Biochemist: A phenylalanine sits on a helix of our target, a two-component system response regulator from unclassified Candidatus Omnitrophota. How does the 85-residue minibinder meet it?

The target sequence is: MEKKKILVIDDEVNVTSLVKTRLEFHNYYVVPCYTSKRGLEITIREKPDLILMDVMMPDINGYELCKELKANPKTRTVPVILFSAKESDKHKMHEKCMEVGAQDYILKPYEQKELLDKIEKIITKKR

The starting binder is: GWKILRRKNVTKDLRIELLLDKRTGKTKVVAFARRGSRLLEQVGVVNIPASHSFLFFSITVETAEEDPEGIARYLAILAKNLANQ

Backbone model:
Amino acid sequence: MEKKKILVIDDEVNVTSLVKTRLEFHNYYVVPCYTSKRGLEITIREKPDLILMDVMMPDINGYELCKELKANPKTRTVPVILFSAKESDKHKMHEKCMEVGAQDYILKPYEQKELLDKIEKIITKKR
Amino acid sequence: GWKILRRKNVTKDLRIELLLDKRTGKTKVVAFARRGSRLLEQVGVVNIPASHSFLFFSITVETAEEDPEGIARYLAILAKNLANQ
């Protein structure tokens, strides 16, 4: 069985290493991306089954990058889960996800089970 | 020597520690388990960034709670990823 490929976009290198480790432990193939500027390029190149993307990144934030990915015919079918570090209102987060085309979101801090369940739901449902 | 900053007995047969080398400031996470022995033995160790040491420890404990038998493999994957960043 070929492993599903997850692209993780987050500028915090140590946090990205932790997320990558957790996902590889659960038999995913993980490509890290440490800058939002390369997000579109790497998505086209790697053709991941899913993108995990932090919202708070310098230069291009995760909402704007998600809009770019969904506007591009080569990348718009790749589902995106957004990580939000600070969101006090779930209705606002749901509205932002609909606005930018993200498939789902996770609020930090998060539990490992929540992350894995959301990934599995999207990956198995998508194909 | 190494000073213990945090310790968690995940089960009676599995313990996770966060250690600090006071002379160098280096930190590591160590897992101890019983593997056919009456004594806890070290089954995994990873040098980790000191600036995020409590986060690395917390996630290791969570992973050990979820899959106690997989912790050595988890630490090996973590060590690889930290070396490659």

Structural biologist: Two binder helices gather around that residue, Phe25, and lie along the helical stretch of target leading to it from Val13. All structures and effects on binding here are computed, not measured. Each trial is compared with the baseline, the best design up to that point.

Biochemist: What does the binder edit p.Phe56Gln do?

Structural biologist: Phe56, in the binder's first helix, rests against target Asn14 and Leu18. The edit is predicted to be strongly deleterious. Glutamine keeps only the Leu18 contact, and a flexible polar chain probably covers this patch less well than a broad ring. Elsewhere, binder Asn81 stops packing against target Lys20, and binder Glu62 comes near the similarly charged target Glu111.

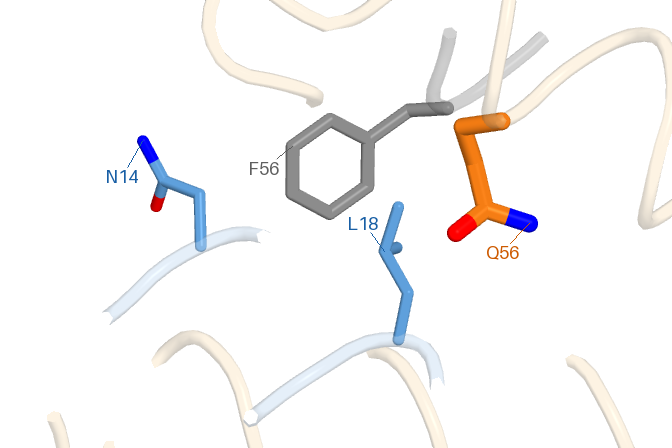
The p.Phe56Gln edit, with the old side chain gray, the new one orange, and target Asn14 and Leu18 blue. Throughout, dashed lines are the polar contacts of just the one model drawn; a bond that most other predictions lack is treated as absent in the text.

Biochemist: And p.Pro49Gln?

Structural biologist: Pro49 lies in a binder loop, against target Asn14. The calculation heavily disfavors this edit. The variant cannot be placed reliably on the target, so its contacts are unknown. Proline restricts the backbone and may hold this loop in a shape that suits the site.

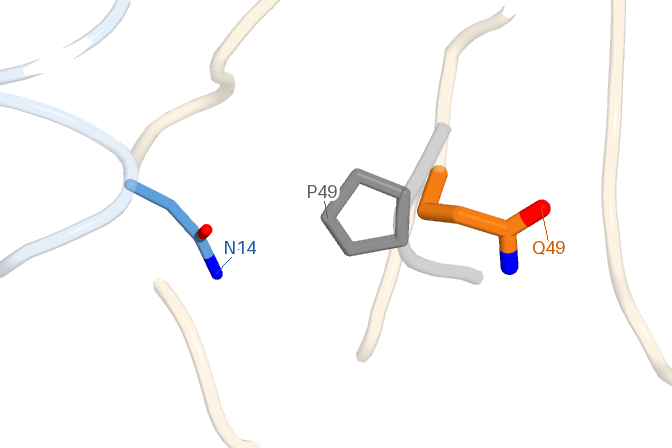
The p.Pro49Gln variant laid onto the baseline's pose, beside target Asn14.

Biochemist: What about p.Tyr74Leu, in the binder's second helix?

Structural biologist: The tyrosine spans target Thr21, Arg22 and Phe25. Replacing it is predicted to be neutral, and the starting design remains the baseline. Leucine reaches only Phe25, but that nonpolar contact may be enough in this setting.

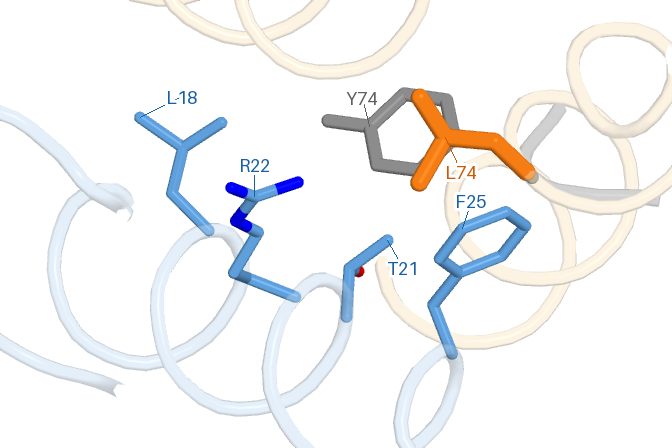
The p.Tyr74Leu edit with target Leu18, Thr21, Arg22 and Phe25.

Biochemist: How does p.Asp21Asn fare?

Structural biologist: Asp21, on the binder's second strand, has no stable contact with the target. The edit is predicted to be beneficial and joins the baseline. Asparagine has no stable contact either. It removes a negative charge while keeping nearly the same shape, but the interface contacts do not explain the gain.

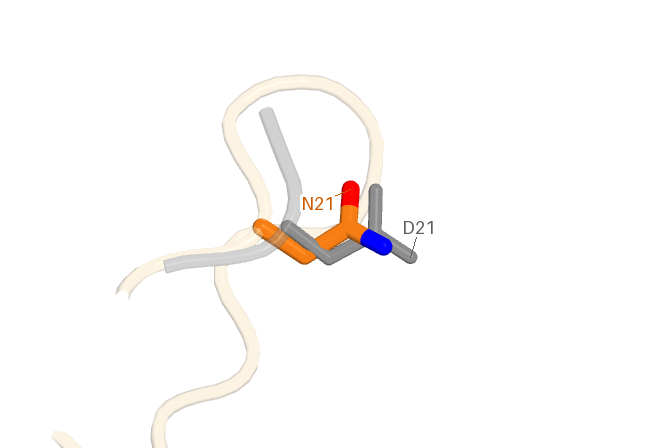
The p.Asp21Asn edit, with no target residue near enough to draw.

Biochemist: What happens with p.Asn47Asp?

Structural biologist: Asn47, on the binder's fourth strand, also lacks a persistent target partner. This edit is predicted to be harmless, though it offers no gain and is not kept. Aspartate finds no partner either, so the added charge probably matters little there.

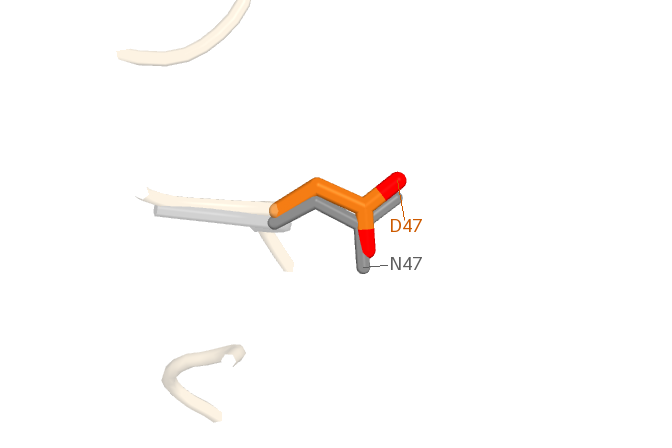
The p.Asn47Asp edit, with the target too distant to appear.

Biochemist: What does p.Phe56Leu give?

Structural biologist: It replaces the binder ring lying against target Asn14 and Leu18, and is predicted to be very harmful. Like glutamine, leucine holds on to Leu18 and loses Asn14. Since leucine is nonpolar, hydrophobicity alone seems insufficient here, and the ring's size and flat face probably matter.

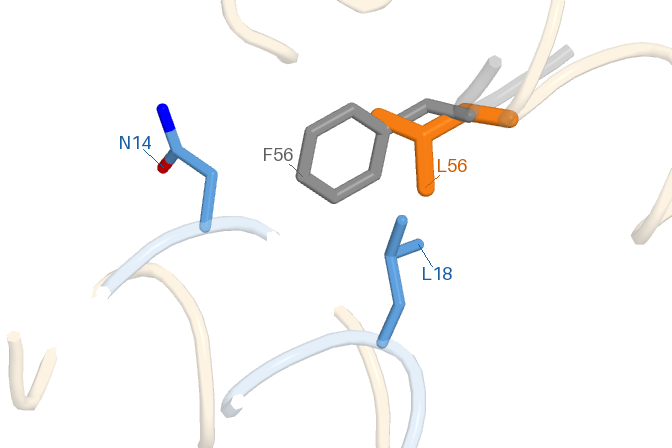
The p.Phe56Leu edit beside target Asn14 and Leu18.

Biochemist: And p.His52Gln, in the binder loop before the first helix?

Structural biologist: In the baseline, His52 both leans on target Asn14 and hydrogen-bonds to it. The edit is favored by the calculation, so the baseline now carries Gln52 along with Asn21. Glutamine keeps the hydrogen bond without the packing. Its flexible amide may pair more comfortably with the target's amide, although no added contact accounts for the improvement.

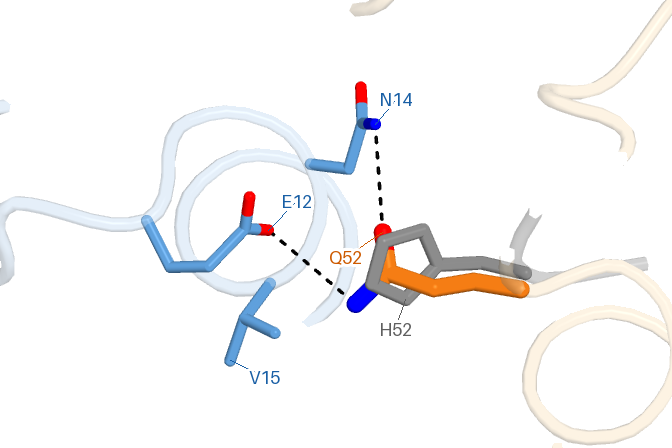
The p.His52Gln edit with target Glu12, Asn14 and Val15.

Biochemist: What comes of p.Gly70Phe?

Structural biologist: Gly70, in the binder's second helix, only grazes target Phe25. The edit is predicted to be deleterious. The new ring does settle against Phe25, but binder Glu66 loses a hydrogen bond to target His26. The extra bulk may crowd a region that neighboring side chains already fill.

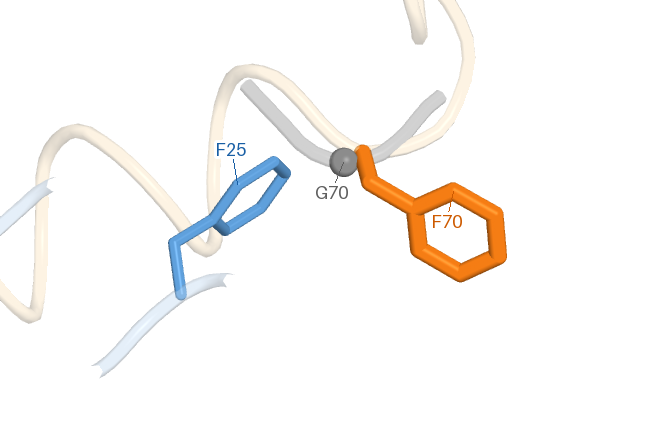
The p.Gly70Phe edit next to target Phe25.

Biochemist: How about p.Lys80Ala?

Structural biologist: Lys80, farther along the same binder helix, forms a salt bridge with target Glu24. The prediction is neutral, and the baseline keeps its lysine. Alanine makes no lasting target contact, which suggests the bridge adds little. Exposed charge pairs often do little because water solvates each partner well.

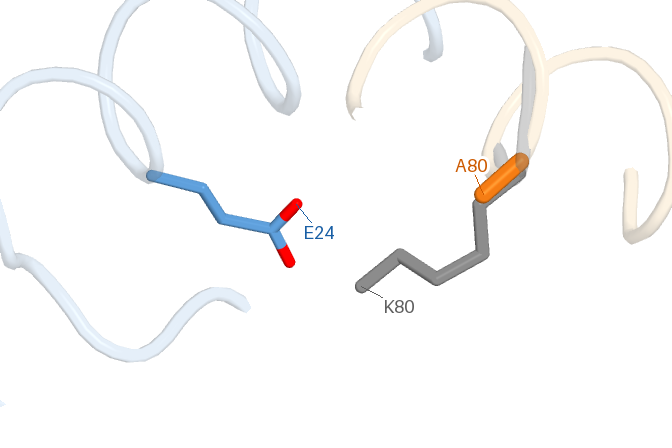
The p.Lys80Ala edit opposite target Glu24.

Biochemist: What is the result for p.Ile77Leu?

Structural biologist: Ile77, in the binder's second helix, nestles among target Thr21, Glu24 and Phe25. The swap is predicted to be harmless but is not carried forward. Leucine retains only Phe25, and binder Arg73 loses its hydrogen bond to that residue's backbone. Meanwhile, binder Leu78 picks up target Leu18, so a side chain of equal size may allow compensating repacking.

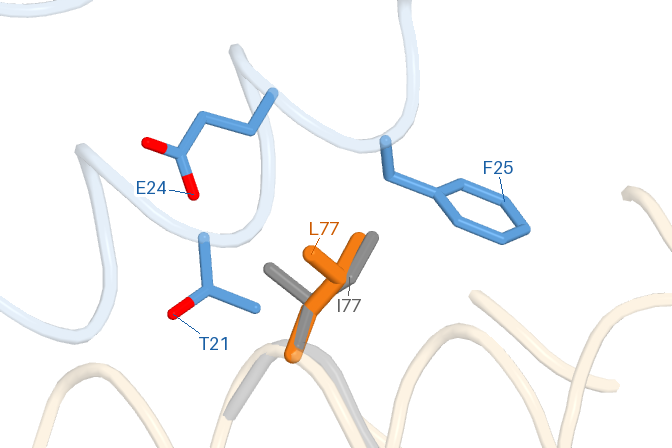
The p.Ile77Leu edit among target Thr21, Glu24 and Phe25.

Biochemist: And p.Ile77Val?

Structural biologist: We start from the same isoleucine, against target Thr21, Glu24 and Phe25. Valine is strongly disfavored by the calculation. It keeps only Thr21, and hydrogen bonds disappear from binder Gln52, Arg73 and Asn81 to target Asn14, Phe25 and Lys20, respectively. Binder Leu78 gains packing with target Leu18, and Asn81 a backbone hydrogen bond with target Ser17, apparently without making up the loss. Set beside leucine, this suggests that position 77 needs enough length to reach Phe25.

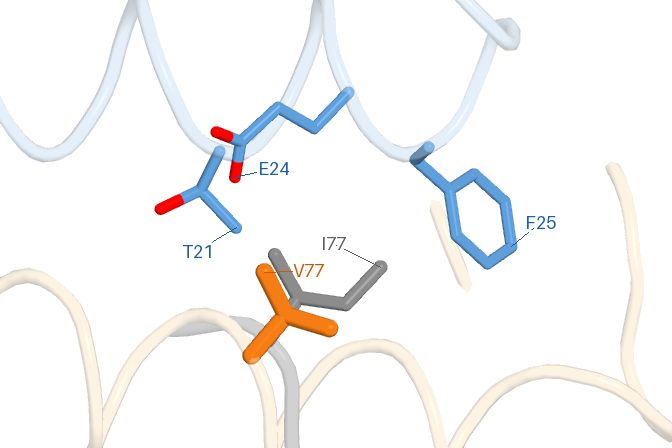
The p.Ile77Val edit with target Thr21, Glu24 and Phe25.

Biochemist: What does p.Ile59Ser do?

Structural biologist: Ile59, in the binder's first helix, touches target Leu18, Arg22 and Gln112. This trial is predicted to be neutral, leaving the baseline unchanged. Serine still meets Leu18, gives up Arg22 and hydrogen-bonds to Gln112. At this partly polar spot, the new bond may offset the lost packing.

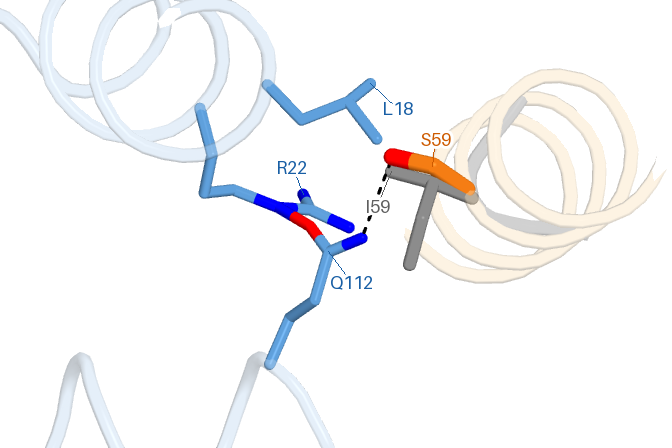
The p.Ile59Ser edit with target Leu18, Arg22 and Gln112.

Biochemist: How does the charge reversal p.Glu66Lys come out?

Structural biologist: Glu66, in the binder's first helix, makes a salt bridge with target Arg22 and a hydrogen bond with target His26. Reversing it is predicted to be harmful. Lysine loses both and merely brushes target Gln112 and Lys113. Binder Thr63 and Tyr74 also lose their contacts with Arg22, and binder Ile59 its packing with Gln112. Repulsion probably unsettles the arginine and the residues arranged around it.

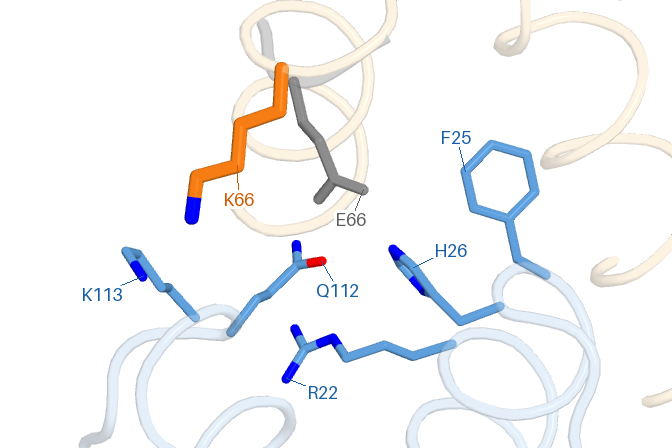
The p.Glu66Lys edit with target Arg22, Phe25, His26, Gln112 and Lys113.

Biochemist: What about p.Asn81Leu?

Structural biologist: Asn81, in the binder's second helix, hydrogen-bonds to target Lys20, Thr21 and Glu24, and also lies against Lys20. The calculation strongly disfavors the edit. No trustworthy bound arrangement emerges, so I cannot describe new contacts. Leucine is roughly similar in shape, but its side chain cannot hydrogen-bond, a likely problem among these polar partners.

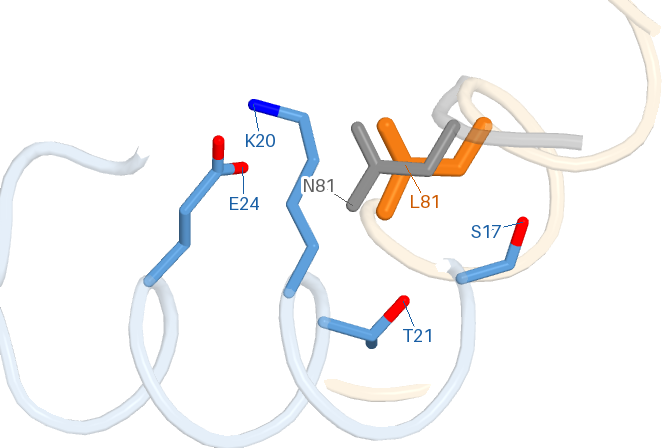
The p.Asn81Leu edit with target Ser17, Lys20, Thr21 and Glu24.

Biochemist: And p.Phe56Lys?

Structural biologist: Here a charged chain replaces the binder ring that covers target Asn14 and Leu18. The predicted effect is severely deleterious. The variant's position on the target is uncertain. Lysine lacks the ring, as glutamine and leucine do, and burying its charge beside Leu18 would probably be costly as well.

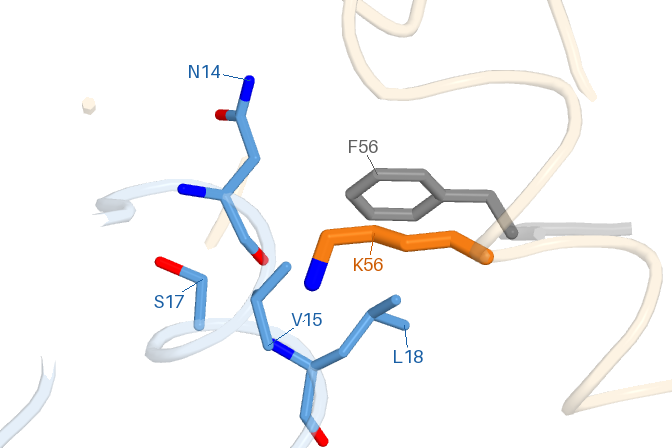
The p.Phe56Lys variant laid onto the baseline's pose, with target Asn14, Val15, Ser17 and Leu18.

Biochemist: What happens with p.Asn81Ser?

Structural biologist: This replaces the binder amide that bonds to target Lys20, Thr21 and Glu24. It is predicted to be very harmful. Serine only skims target Ser17, Lys20 and Thr21, although binder Gln85 gains a hydrogen bond to the backbone of target Val13. Taken with the leucine trial, this suggests the position needs both polarity and reach.

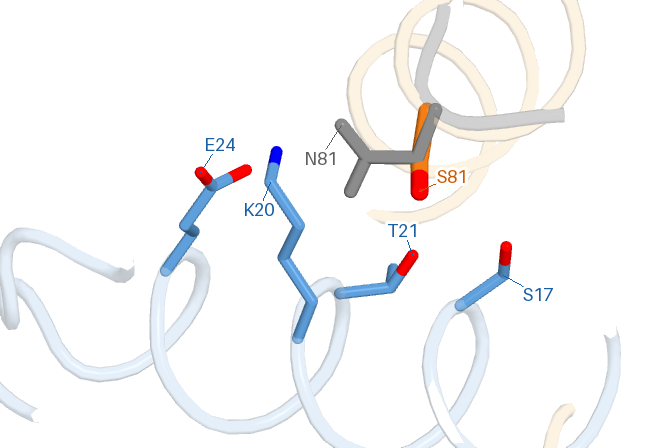
The p.Asn81Ser edit facing target Ser17, Lys20, Thr21 and Glu24.

Biochemist: How does p.Tyr74Leu fare on the current baseline?

Structural biologist: Binder Tyr74 still lies across target Thr21, Arg22 and Phe25. This time the edit is disfavored by the calculation. Leucine again touches only Phe25, so the contacts do not explain the difference from the earlier neutral result. The lost packing may count for more in a binder carrying Asn21 and Gln52, or the difference may reflect variation between predictions.

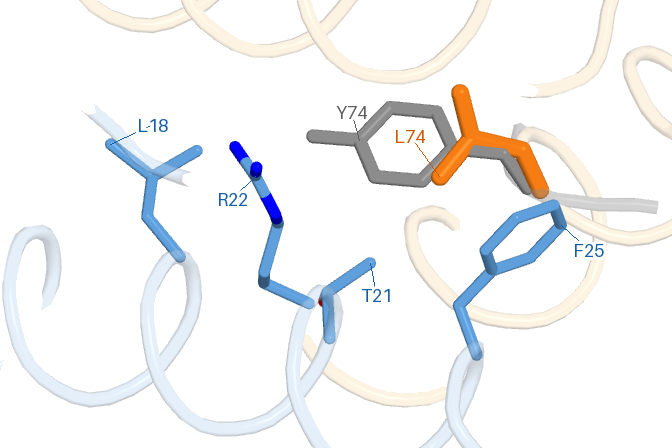
The p.Tyr74Leu edit on the current baseline, with target Leu18, Thr21, Arg22 and Phe25.

Biochemist: Which design is best overall?

Structural biologist: The one carrying p.Asp21Asn and p.His52Gln. The calculation favors it over the start by a wide margin, and its interface is predicted with confidence.

Its sequence is: GWKILRRKNVTKDLRIELLLNKRTGKTKVVAFARRGSRLLEQVGVVNIPASQSFLFFSITVETAEEDPEGIARYLAILAKNLANQ

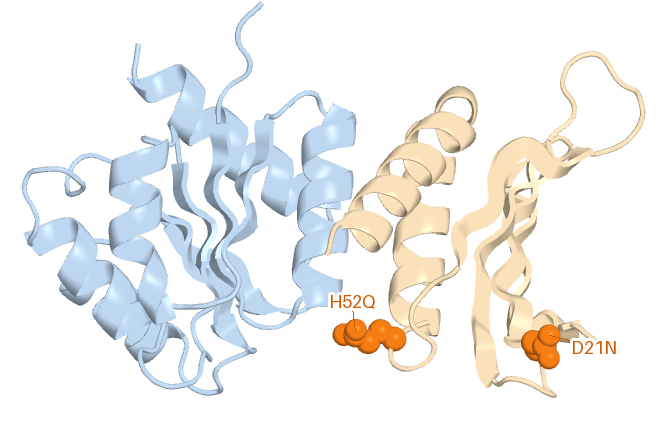
The whole final complex, with the target pale blue, the binder pale orange, and the side chains from p.Asp21Asn and p.His52Gln as orange spheres.

Biochemist: So what does this target want from a binder?

Structural biologist: The predictions favor close packing along the target helix, flanked by well-placed polar groups. On the binder, that means an aromatic ring at 56 over target Asn14 and Leu18, isoleucine or leucine at 77 to reach target Phe25, and asparagine at 81 to bond with target Lys20, Thr21 and Glu24. They also favor proline at 49 and glutamine at 52 beside target Asn14, glutamate at 66 facing target Arg22 and His26, and, less consistently, tyrosine at 74. Away from the interface, asparagine is preferred to aspartate at binder position 21, for reasons that are unclear.

Binder positions 47, 59 and 80 each tolerate the one edit tried, so a visible contact such as the Lys80 salt bridge need not be an important one. The predictions argue against giving up the ring at 56 or the proline at 49, shortening 77 or 81, making 81 nonpolar, placing a positive charge at 66, and putting a bulky ring in place of glycine at 70.